Target, a leucine-responsive regulatory protein from Bacteroidota: MKLDQVDLKILKLLQQNSNRTTKSLAEELQMSTTPVFERIKKLEKEGFIDSYVALLNAKKLGLRQTVFIGITLQGHTRSYLERFVKQINMFPEVVECHRITGNFDYLLKLVVEDVEAYEKFIITKLTLLPYLGSVQSYVALSKGKQTHELNLEVL

Starting binder, a nanobody: QVQLQESGGGLVQPGGSLRLSCAASGFTFRTYPSNWVRQAPEKGLEWVSAIIDSTGTTYYKDSVKGRFTVSRDNAKNTLYLQMNSLKPEDAAQYYCAKISKRGFRYTAYRGQGTQVTVSS

This is the structural model for those sequences.
Amino acid sequence: MKLDQVDLKILKLLQQNSNRTTKSLAEELQMSTTPVFERIKKLEKEGFIDSYVALLNAKKLGLRQTVFIGITLQGHTRSYLERFVKQINMFPEVVECHRITGNFDYLLKLVVEDVEAYEKFIITKLTLLPYLGSVQSYVALSKGKQTHELNLEVL
Amino acid sequence: QVQLQESGGGLVQPGGSLRLSCAASGFTFRTYPSNWVRQAPEKGLEWVSAIIDSTGTTYYKDSVKGRFTVSRDNAKNTLYLQMNSLKPEDAAQYYCAKISKRGFRYTAYRGQGTQVTVSS
């Protein structure tokens, strides 16, 4: 199934604000409500819209510290990589885990309350990771840009 | 070469006690915490206890608090875990683990483990 220009405009509007009515979207698109609703359902069914979630303000919730972690592994068998990722997925502090190229095998993003909470994560959870070589911490000092918005103009 | 060697495991009855030891050798790095972790058959690794080398501050998993005591003899470079009131759910391969810290870089070391079996 191919996306047309109306589909792309719907996706653009929804990724900017999905808490608007189908009627509001239809008005902006200069269309009636029914075809807009049907297009949205098709985009959901076909997986172009993956999910709807609330984006939370971590700082207001007291989760004030982001840490990026570069990880190297001492062992790279398939079993060990699978166990490593399985263990990482059990840590609620870890919000992203990426296998990457370069000097690290994995890049993780953690969101925690503060530096003390990060130190507790290191103390109690780091040794649970199989074949861990080294861990390099990058403590985020400030956030310049963060968006979930994809650039649909390149399509 | 960094080595960690656990000992003191064995078979014990429920309610019994064991003392695990972990001898550390070959260290060229300053260590940060010393840990005990365990693995039951067909389960993942589970953190049990930690002691901070510089302060002696101890941490315990809730399910072992009051029953287990972690300690360290710095002169012998040996970590201990005193396990009292052992339960069948404590049966596992127990590993000592150490973290070295150099700035913001951490390295973890883990021994071969010692088996604790609790008969039911």

The site comprised a target helix, from Tyr118 to Leu128, a short loop, and a strand from Gly133 to Val139. Numbering is sequential along each chain and follows no antibody scheme; every residue named here from 118 upward belongs to the target, and all the others to the binder. The structures and every effect on binding came from computation, with no experiment behind them.

In the starting model, Tyr32 and Pro33 of CDR1 and Ile52 and Tyr59 of CDR2 gathered around target Ile123, while framework residues Val37, Leu45 and Trp47 covered Leu128. CDR3 spanned helix and strand. Its Ile99 and Tyr106 lay against the helix, and the backbone of Phe104 and Tyr106 hydrogen-bonded to the backbone of the strand. Each variant was made from the best design so far, the incumbent, and compared with it.

The first variant was Phe104→Ile + Ala108→Asn, both in CDR3. Phe104 had rested on target Ser137, and Ala108 had only grazed Thr127, Leu132 and Gly133. The pair was expected to hurt binding and was dropped. Ile104 kept the backbone hydrogen bond to Ser137 but leaned on Tyr138, while Asn108 met Thr127. A polar amide may have been a poor match for the partly hydrophobic surroundings of position 108, although the edits were not separated.

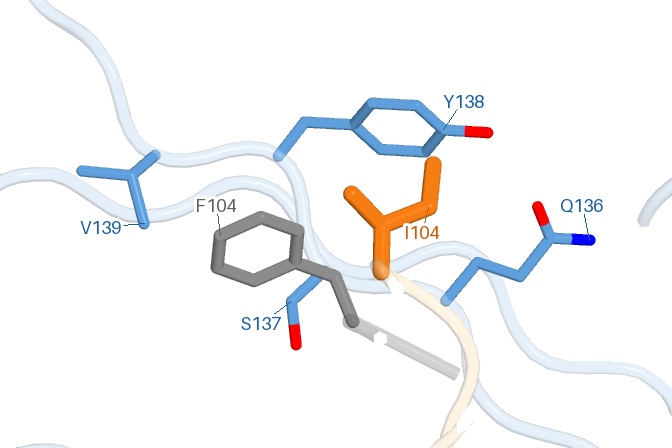
Phe104→Ile beside target Gln136, Ser137, Tyr138 and Val139, with the old side chain gray, the new one orange and the target residues blue. Throughout, dashed lines are the polar contacts of just the one model drawn; the text counts only contacts that most of the models share.

Asn35→Gln + Tyr106→Phe came next. Asn35 of CDR1 had lightly touched target Ile123 and Thr127, and Tyr106 had lain against Ile122, Leu126 and Val135. This variant was expected to hurt badly. No reliable bound arrangement emerged, so there were no new contacts to interpret. Either the longer amide or the missing hydroxyl could have been responsible, conservative as both edits looked.

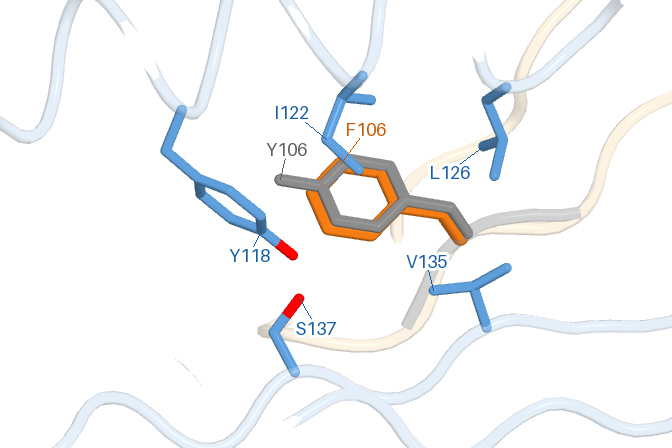
Tyr106→Phe among target Tyr118, Ile122, Leu126, Val135 and Ser137.

In Ile99→Leu + Ala108→Tyr, one edit moved the branch point of a side chain seated on target Ile122, Leu126 and Thr127, and the other enlarged the alanine near the target's loop. Together they were expected to hurt. Tyr108 reached Thr127 and Leu132 and made a backbone hydrogen bond with Gly133, but Leu99 let go of Leu126. At Thr127, binder Asn35 gained contact while Ala97 and the hydrogen bond from Arg110 fell away. The new contacts probably failed to repay the disturbed fit on the helix.

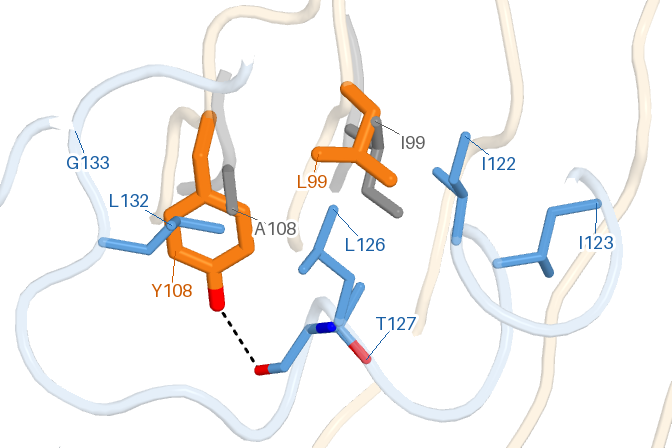
Ile99→Leu + Ala108→Tyr with target Ile122, Leu126, Thr127, Leu132 and Gly133.

Ile52→Val + Ala108→Val shortened a CDR2 residue that had touched target Ile123 and added methyl groups to the loosely engaged Ala108. The combination was expected to help, and it became the incumbent. Val52 barely reached Ile123, whereas Val108 settled against Leu126, Thr127 and Leu132, and binder Asn35 closed on Thr127. A compact hydrophobic group filling the space where helix met loop was the likeliest explanation, though a contribution from Val52 could not be excluded.

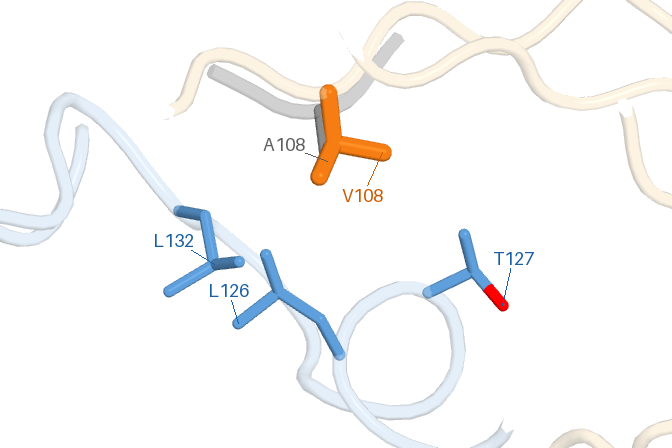
Ala108→Val next to target Leu126, Thr127 and Leu132.

On this background, Tyr32→Phe + Ile99→Val trimmed two residues facing the helix. Tyr32 had covered target Ile122 and Ile123, and Ile99 had covered Ile122, Leu126 and Thr127. The edits were expected to hurt and were not kept. Phe32 held no steady contact and Val99 only brushed its former partners, although binder Val37 gained contact with Leu128. Thinner packing over the helix plausibly caused the decline.

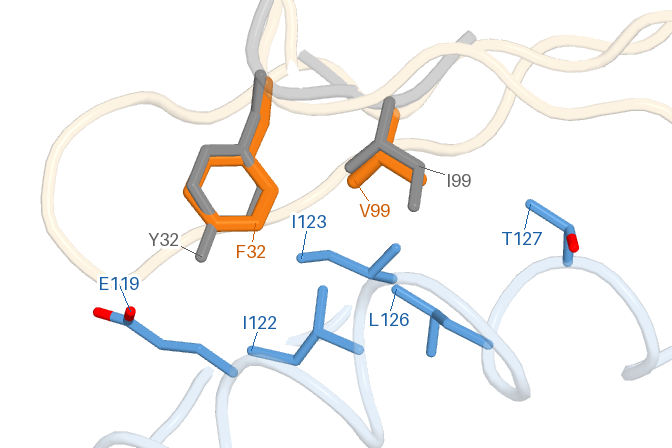
Tyr32→Phe + Ile99→Val opposite target Glu119, Ile122, Ile123, Leu126 and Thr127.

Pro33→Ala + Lys101→Arg replaced a CDR1 proline lying on target Ile123 and a CDR3 lysine with no stable partner. This pair was expected to help greatly, and both edits passed into the new incumbent. Ala33 still touched Ile123, and Arg101 just reached Glu119. Elsewhere, Tyr59 gained Thr124 and Ile99 gained Ile123, while Tyr106 lost Leu126. Removing the rigid proline may have let the binder seat better, and arginine may have suited the nearby acid, but these modest changes did not fully explain so large a gain.

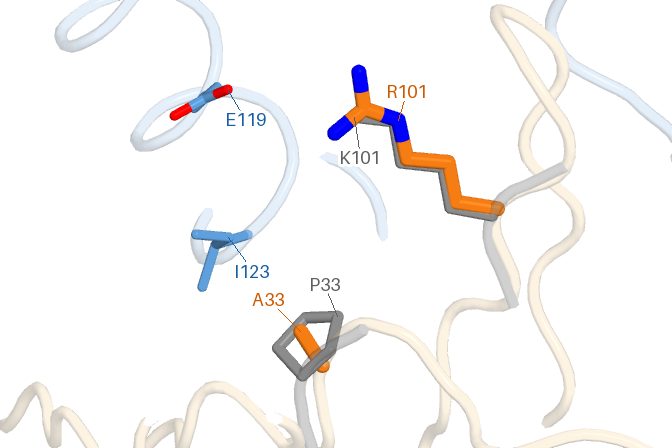
Pro33→Ala + Lys101→Arg near target Glu119 and Ile123.

Two aromatic rings were exchanged in Tyr32→Leu + Tyr106→Arg. Tyr32 had rested on target Ile122 and Ile123, and Tyr106 on Ile122 and Val135. The exchange was expected to hurt severely. Leu32 contacted Glu119 and Ile123, while Arg106 kept Ile122 and the backbone bond to Val135 but no longer packed against that valine. Binder Phe104 also lost Val139. Placing a charge in the hydrophobic seam between helix and strand was probably costly, and a new hydrogen bond from Arg105 to Ser134 did not compensate.

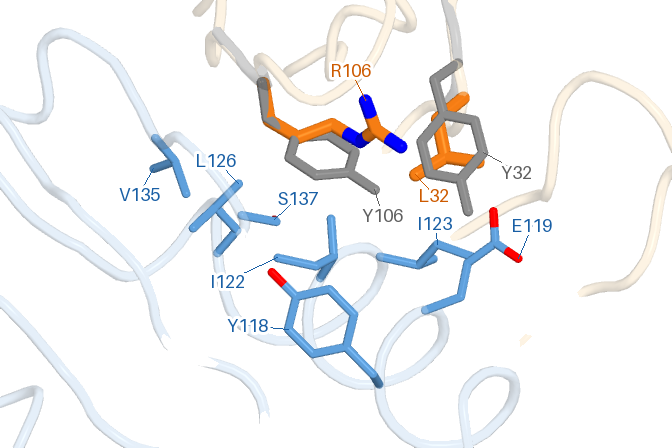
Tyr32→Leu + Tyr106→Arg with target Glu119, Ile122, Ile123, Leu126 and Val135.

Tyr32→Lys + Ala33→Met altered neighbors that had shared target Ile123, with Tyr32 also touching Ile122. These edits were expected to hurt a great deal. Lys32 found no lasting partner, and Met33 stayed on Ile123. Although Tyr106 regained Leu126, Asn35 lost the hydrogen bond it made to the Ile123 backbone in the incumbent, and Tyr59 lost Lys120 and Thr124. The spread of these losses suggested that bulk at position 33, charge at 32, or both had shifted the binder on the helix.

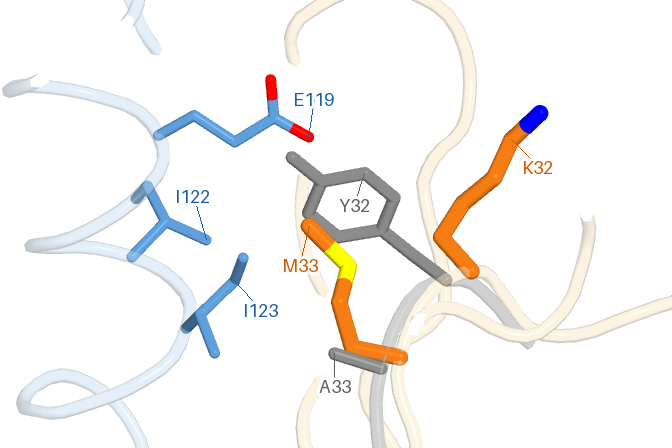
Tyr32→Lys + Ala33→Met facing target Glu119, Ile122 and Ile123.

The next variant was Tyr59→Trp + Tyr106→Leu. Tyr59 had spanned target Lys120, Ile123 and Thr124, while Tyr106 had bridged Ile122 and Val135. The pair was expected to hurt. Both replacements preserved those contacts, and Leu106 picked up Leu126 as Ile99 lost it. The contacts alone offered little explanation.

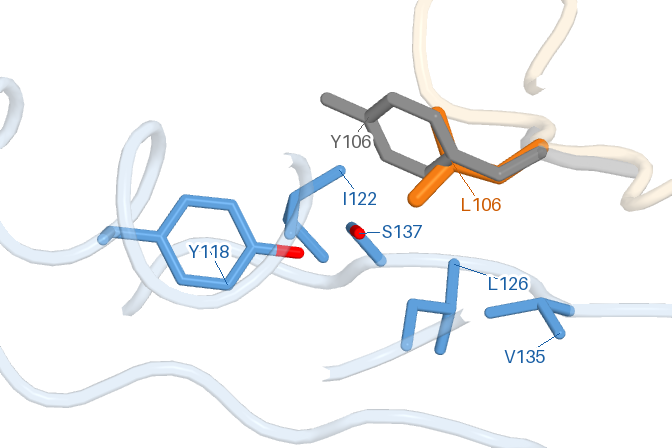
Tyr106→Leu amid target Tyr118, Ile122, Leu126, Val135 and Ser137.

Thr31→Ile + Asp53→Glu changed positions in CDR1 and CDR2 that had made no steady contact with the target. Binding was expected to stay about the same, so the incumbent remained. Neither new side chain engaged the target, which presumably explained the tolerance. Farther off, Tyr106 gained Leu126 and Phe104 lost Val139.

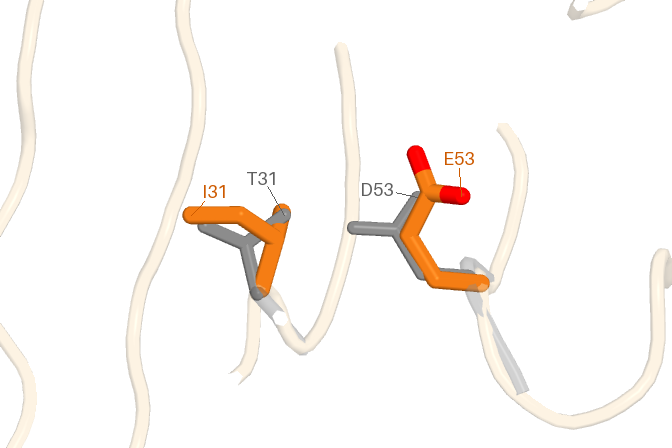
Thr31→Ile + Asp53→Glu, with no target residue near enough to be drawn.

With Tyr32→Gln + Ala97→Val, an amide replaced the ring over target Ile122 and Ile123, and a CDR3 alanine touching Thr127 grew larger. This was expected to hurt. Val97 remained on Thr127, but Gln32 had no stable contact. In addition, Tyr59 parted from Ile123, Ile99 from Leu126, and Val108 from Thr127. Loss of the ring or crowding near Thr127 could each have loosened the fit.

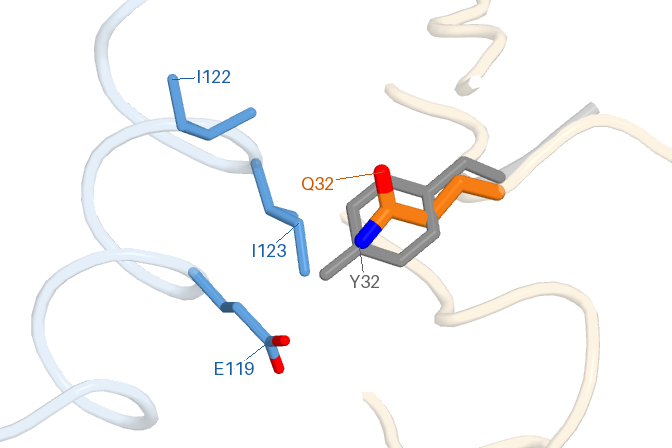
Tyr32→Gln beside target Glu119, Ile122 and Ile123.

Arg105→Ser + Tyr106→Val lay in the stretch of CDR3 paired with the target strand. Arg105 had skimmed Val135 and Gln136, and Tyr106 had packed against Ile122 and Val135. The variant was expected to hurt. Ser105 hydrogen-bonded to Gln136, and target Glu119 gained a hydrogen bond from Tyr32 and a salt bridge from Arg101. Val106 kept its backbone bond and touched Leu126 and Val135, but missed Ile122, while Ile99 lost Leu126. The added polar interactions apparently could not replace the lost hydrophobic packing.

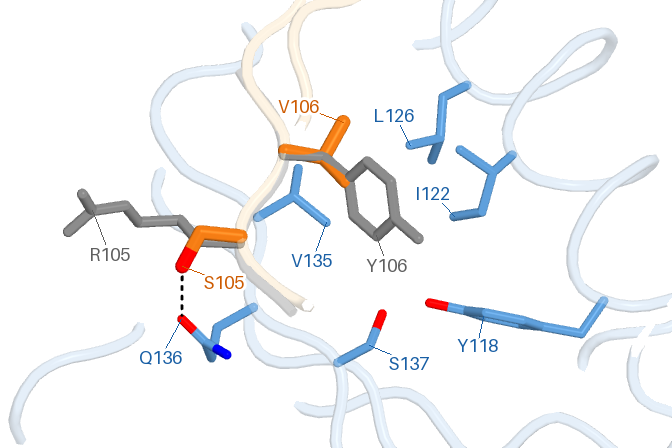
Arg105→Ser + Tyr106→Val with target Ile122, Leu126, Val135, Gln136 and Ser137.

Phe104→Tyr + Arg105→Glu added a hydroxyl to the ring lying on target Ser137 and Val139, and reversed the charge of the residue skimming Val135 and Gln136. The edits were expected neither to help nor to hurt appreciably, and were left behind. Tyr104 lost Val139 but retained its backbone hydrogen bonds with Gln136 and Ser137, and Glu105 touched the strand only lightly. This segment seemed to depend more on its backbone than on its side chains.

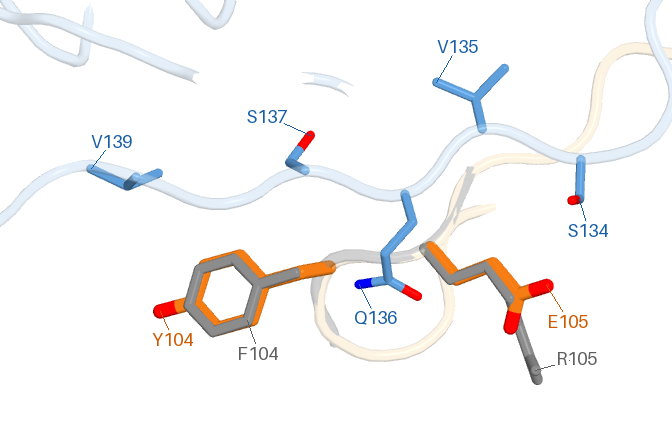
Phe104→Tyr + Arg105→Glu along target Ser134, Val135, Gln136, Ser137 and Val139.

Both edits of Tyr32→His + Asn35→Tyr fell in CDR1. Tyr32 had covered target Ile122 and Ile123, while Asn35 had hydrogen-bonded to the Ile123 backbone and touched Thr127. They were expected to hurt sharply. His32 scarcely met Ile123, and Tyr35 kept Thr127 without the hydrogen bond. Ala33, Tyr59 and Ala97 lost their respective contacts with Ile123, Lys120 and Thr127. A large ring at position 35 may have wedged the surfaces apart. The earlier Gln35 variant was consistent with a tight space there, though it too carried a second edit.

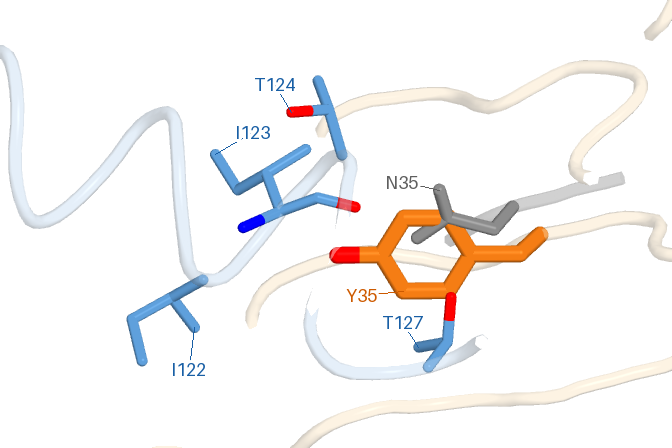
Asn35→Tyr opposite target Ile122, Ile123, Thr124 and Thr127.

Ala50→Lys + Tyr59→Asp put charges into CDR2, where Ala50 had grazed target Ile123 and Tyr59 had lain across Lys120, Ile123 and Thr124. The change was expected to hurt. Lys50 packed against Ile123, but Asp59 hardly touched Lys120 and formed no salt bridge. Tyr106 gained a hydrogen bond to Tyr118, while Tyr32 lost Ile122, Trp47 lost Leu128 and Ile99 lost Leu126. A short carboxylate was probably a poor substitute for a broad ring, even beside a target lysine.

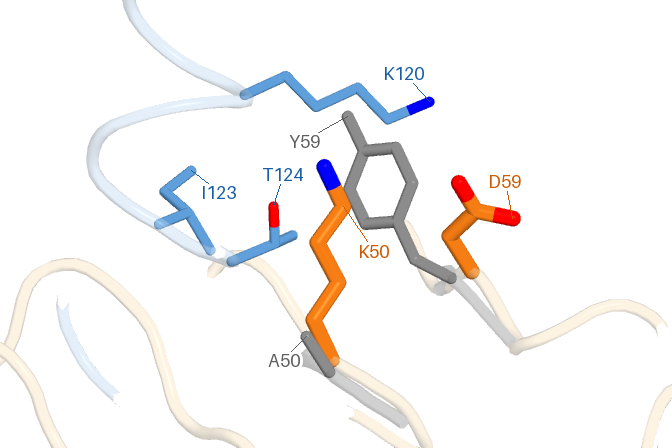
Ala50→Lys + Tyr59→Asp near target Lys120, Ile123 and Thr124.

Thr55→Ser + Phe104→Tyr combined an edit at a CDR2 position lacking steady contact with one to the ring on target Ser137 and Val139. Little change in binding was expected, and the incumbent stood. Ser55 stayed clear of the target. Tyr104 kept its packing and the backbone bond with Ser137, losing the bond to Gln136 as Arg105 formed one, and Tyr32 slipped off Ile122. Position 104 again appeared to have room for a hydroxyl.

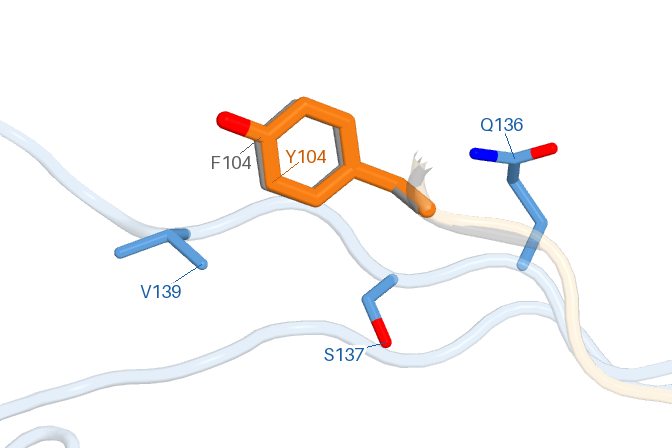
Phe104→Tyr beside target Gln136, Ser137 and Val139.

Tyr32→Phe + Phe104→Ile removed the hydroxyl from the ring on target Ile122 and Ile123 and replaced the ring on Ser137 and Val139. The expected effect was roughly neutral, and neither edit was adopted. Phe32 held both isoleucines this time, and Ile104 kept the backbone bond with Ser137 while lying against Gln136 and Tyr138. Arg101 also formed a salt bridge with Glu119. This tolerance cast suspicion on Val99 and Asn108, the earlier companions of these edits, although the background had since changed.

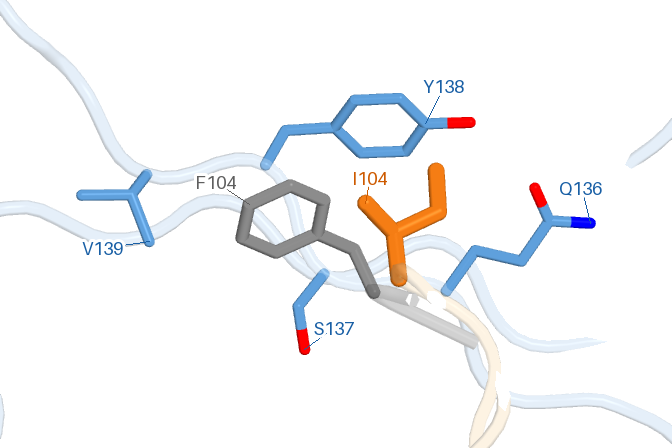
Phe104→Ile alongside target Gln136, Ser137, Tyr138 and Val139.

Tyr32→Ile + Tyr106→Val substituted β-branched residues for the tyrosines that had shared target Ile122, one extending to Ile123 and the other to Val135. The pair was expected to hurt. Ile32 only brushed Ile122, and Val106 retained just its packing and backbone bond with Val135. Ile99 lost Leu126, and the Phe104 ring left Ser137 and Val139. The smaller side chains probably covered too little of the helix, despite a salt bridge between Arg101 and Glu119.

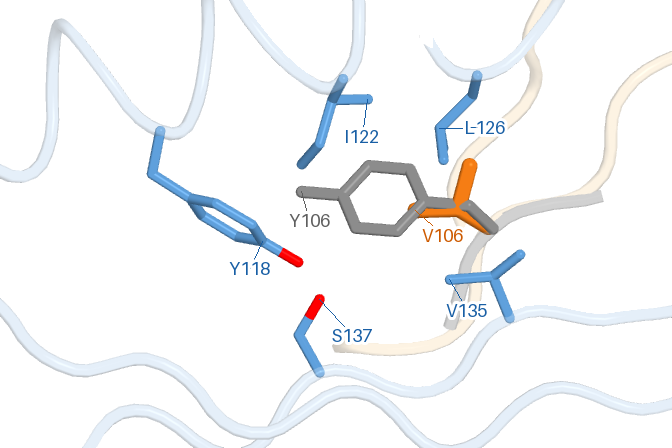
Tyr106→Val among target Tyr118, Ile122, Leu126, Val135 and Ser137.

The best design overall therefore carried Pro33→Ala + Ile52→Val + Lys101→Arg + Ala108→Val. Its interface was modelled with confidence, and it was predicted to bind far better than the starting nanobody.

Final binder: QVQLQESGGGLVQPGGSLRLSCAASGFTFRTYASNWVRQAPEKGLEWVSAIVDSTGTTYYKDSVKGRFTVSRDNAKNTLYLQMNSLKPEDAAQYYCAKISRRGFRYTVYRGQGTQVTVSS

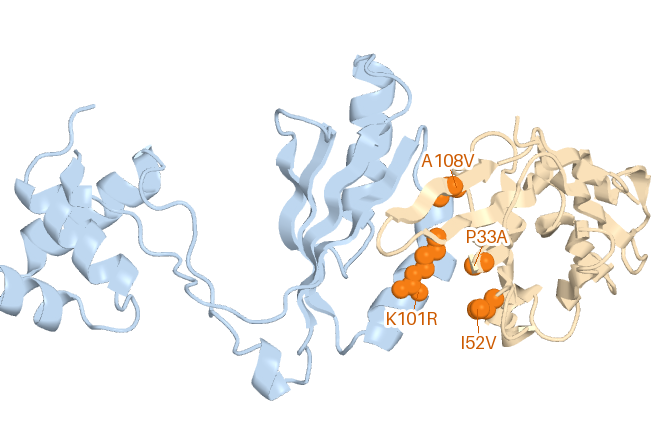
The final complex, with the target pale blue, the binder pale orange and the side chains that differ from the start as orange spheres.

The predictions favored close hydrophobic cover of the target helix at Ile122, Ile123, Leu126, Thr127 and Leu128. On the binder, this meant tyrosine or phenylalanine at 32, tyrosine at 59 and 106, and isoleucine at 99, with Leu45 and Trp47 over Leu128. Compact residues fitted between them: alanine at 33 and 97, asparagine at 35 to bond with the helix backbone, and valine at 108 beside target Leu132. Val52 and Arg101 accompanied the gains, but because edits always came in pairs, each individual preference remained an inference.

Along the target strand, the predictions favored backbone hydrogen bonds from binder positions 104 and 106, with considerable freedom in the side chains at 104 and 105. They disfavored variants that replaced the rings at 32, 59 or 106 with charged or smaller residues, enlarged position 35, or reshaped Ile99. Extra hydrogen bonds and salt bridges did not rescue those variants once their packing on the helix had been weakened.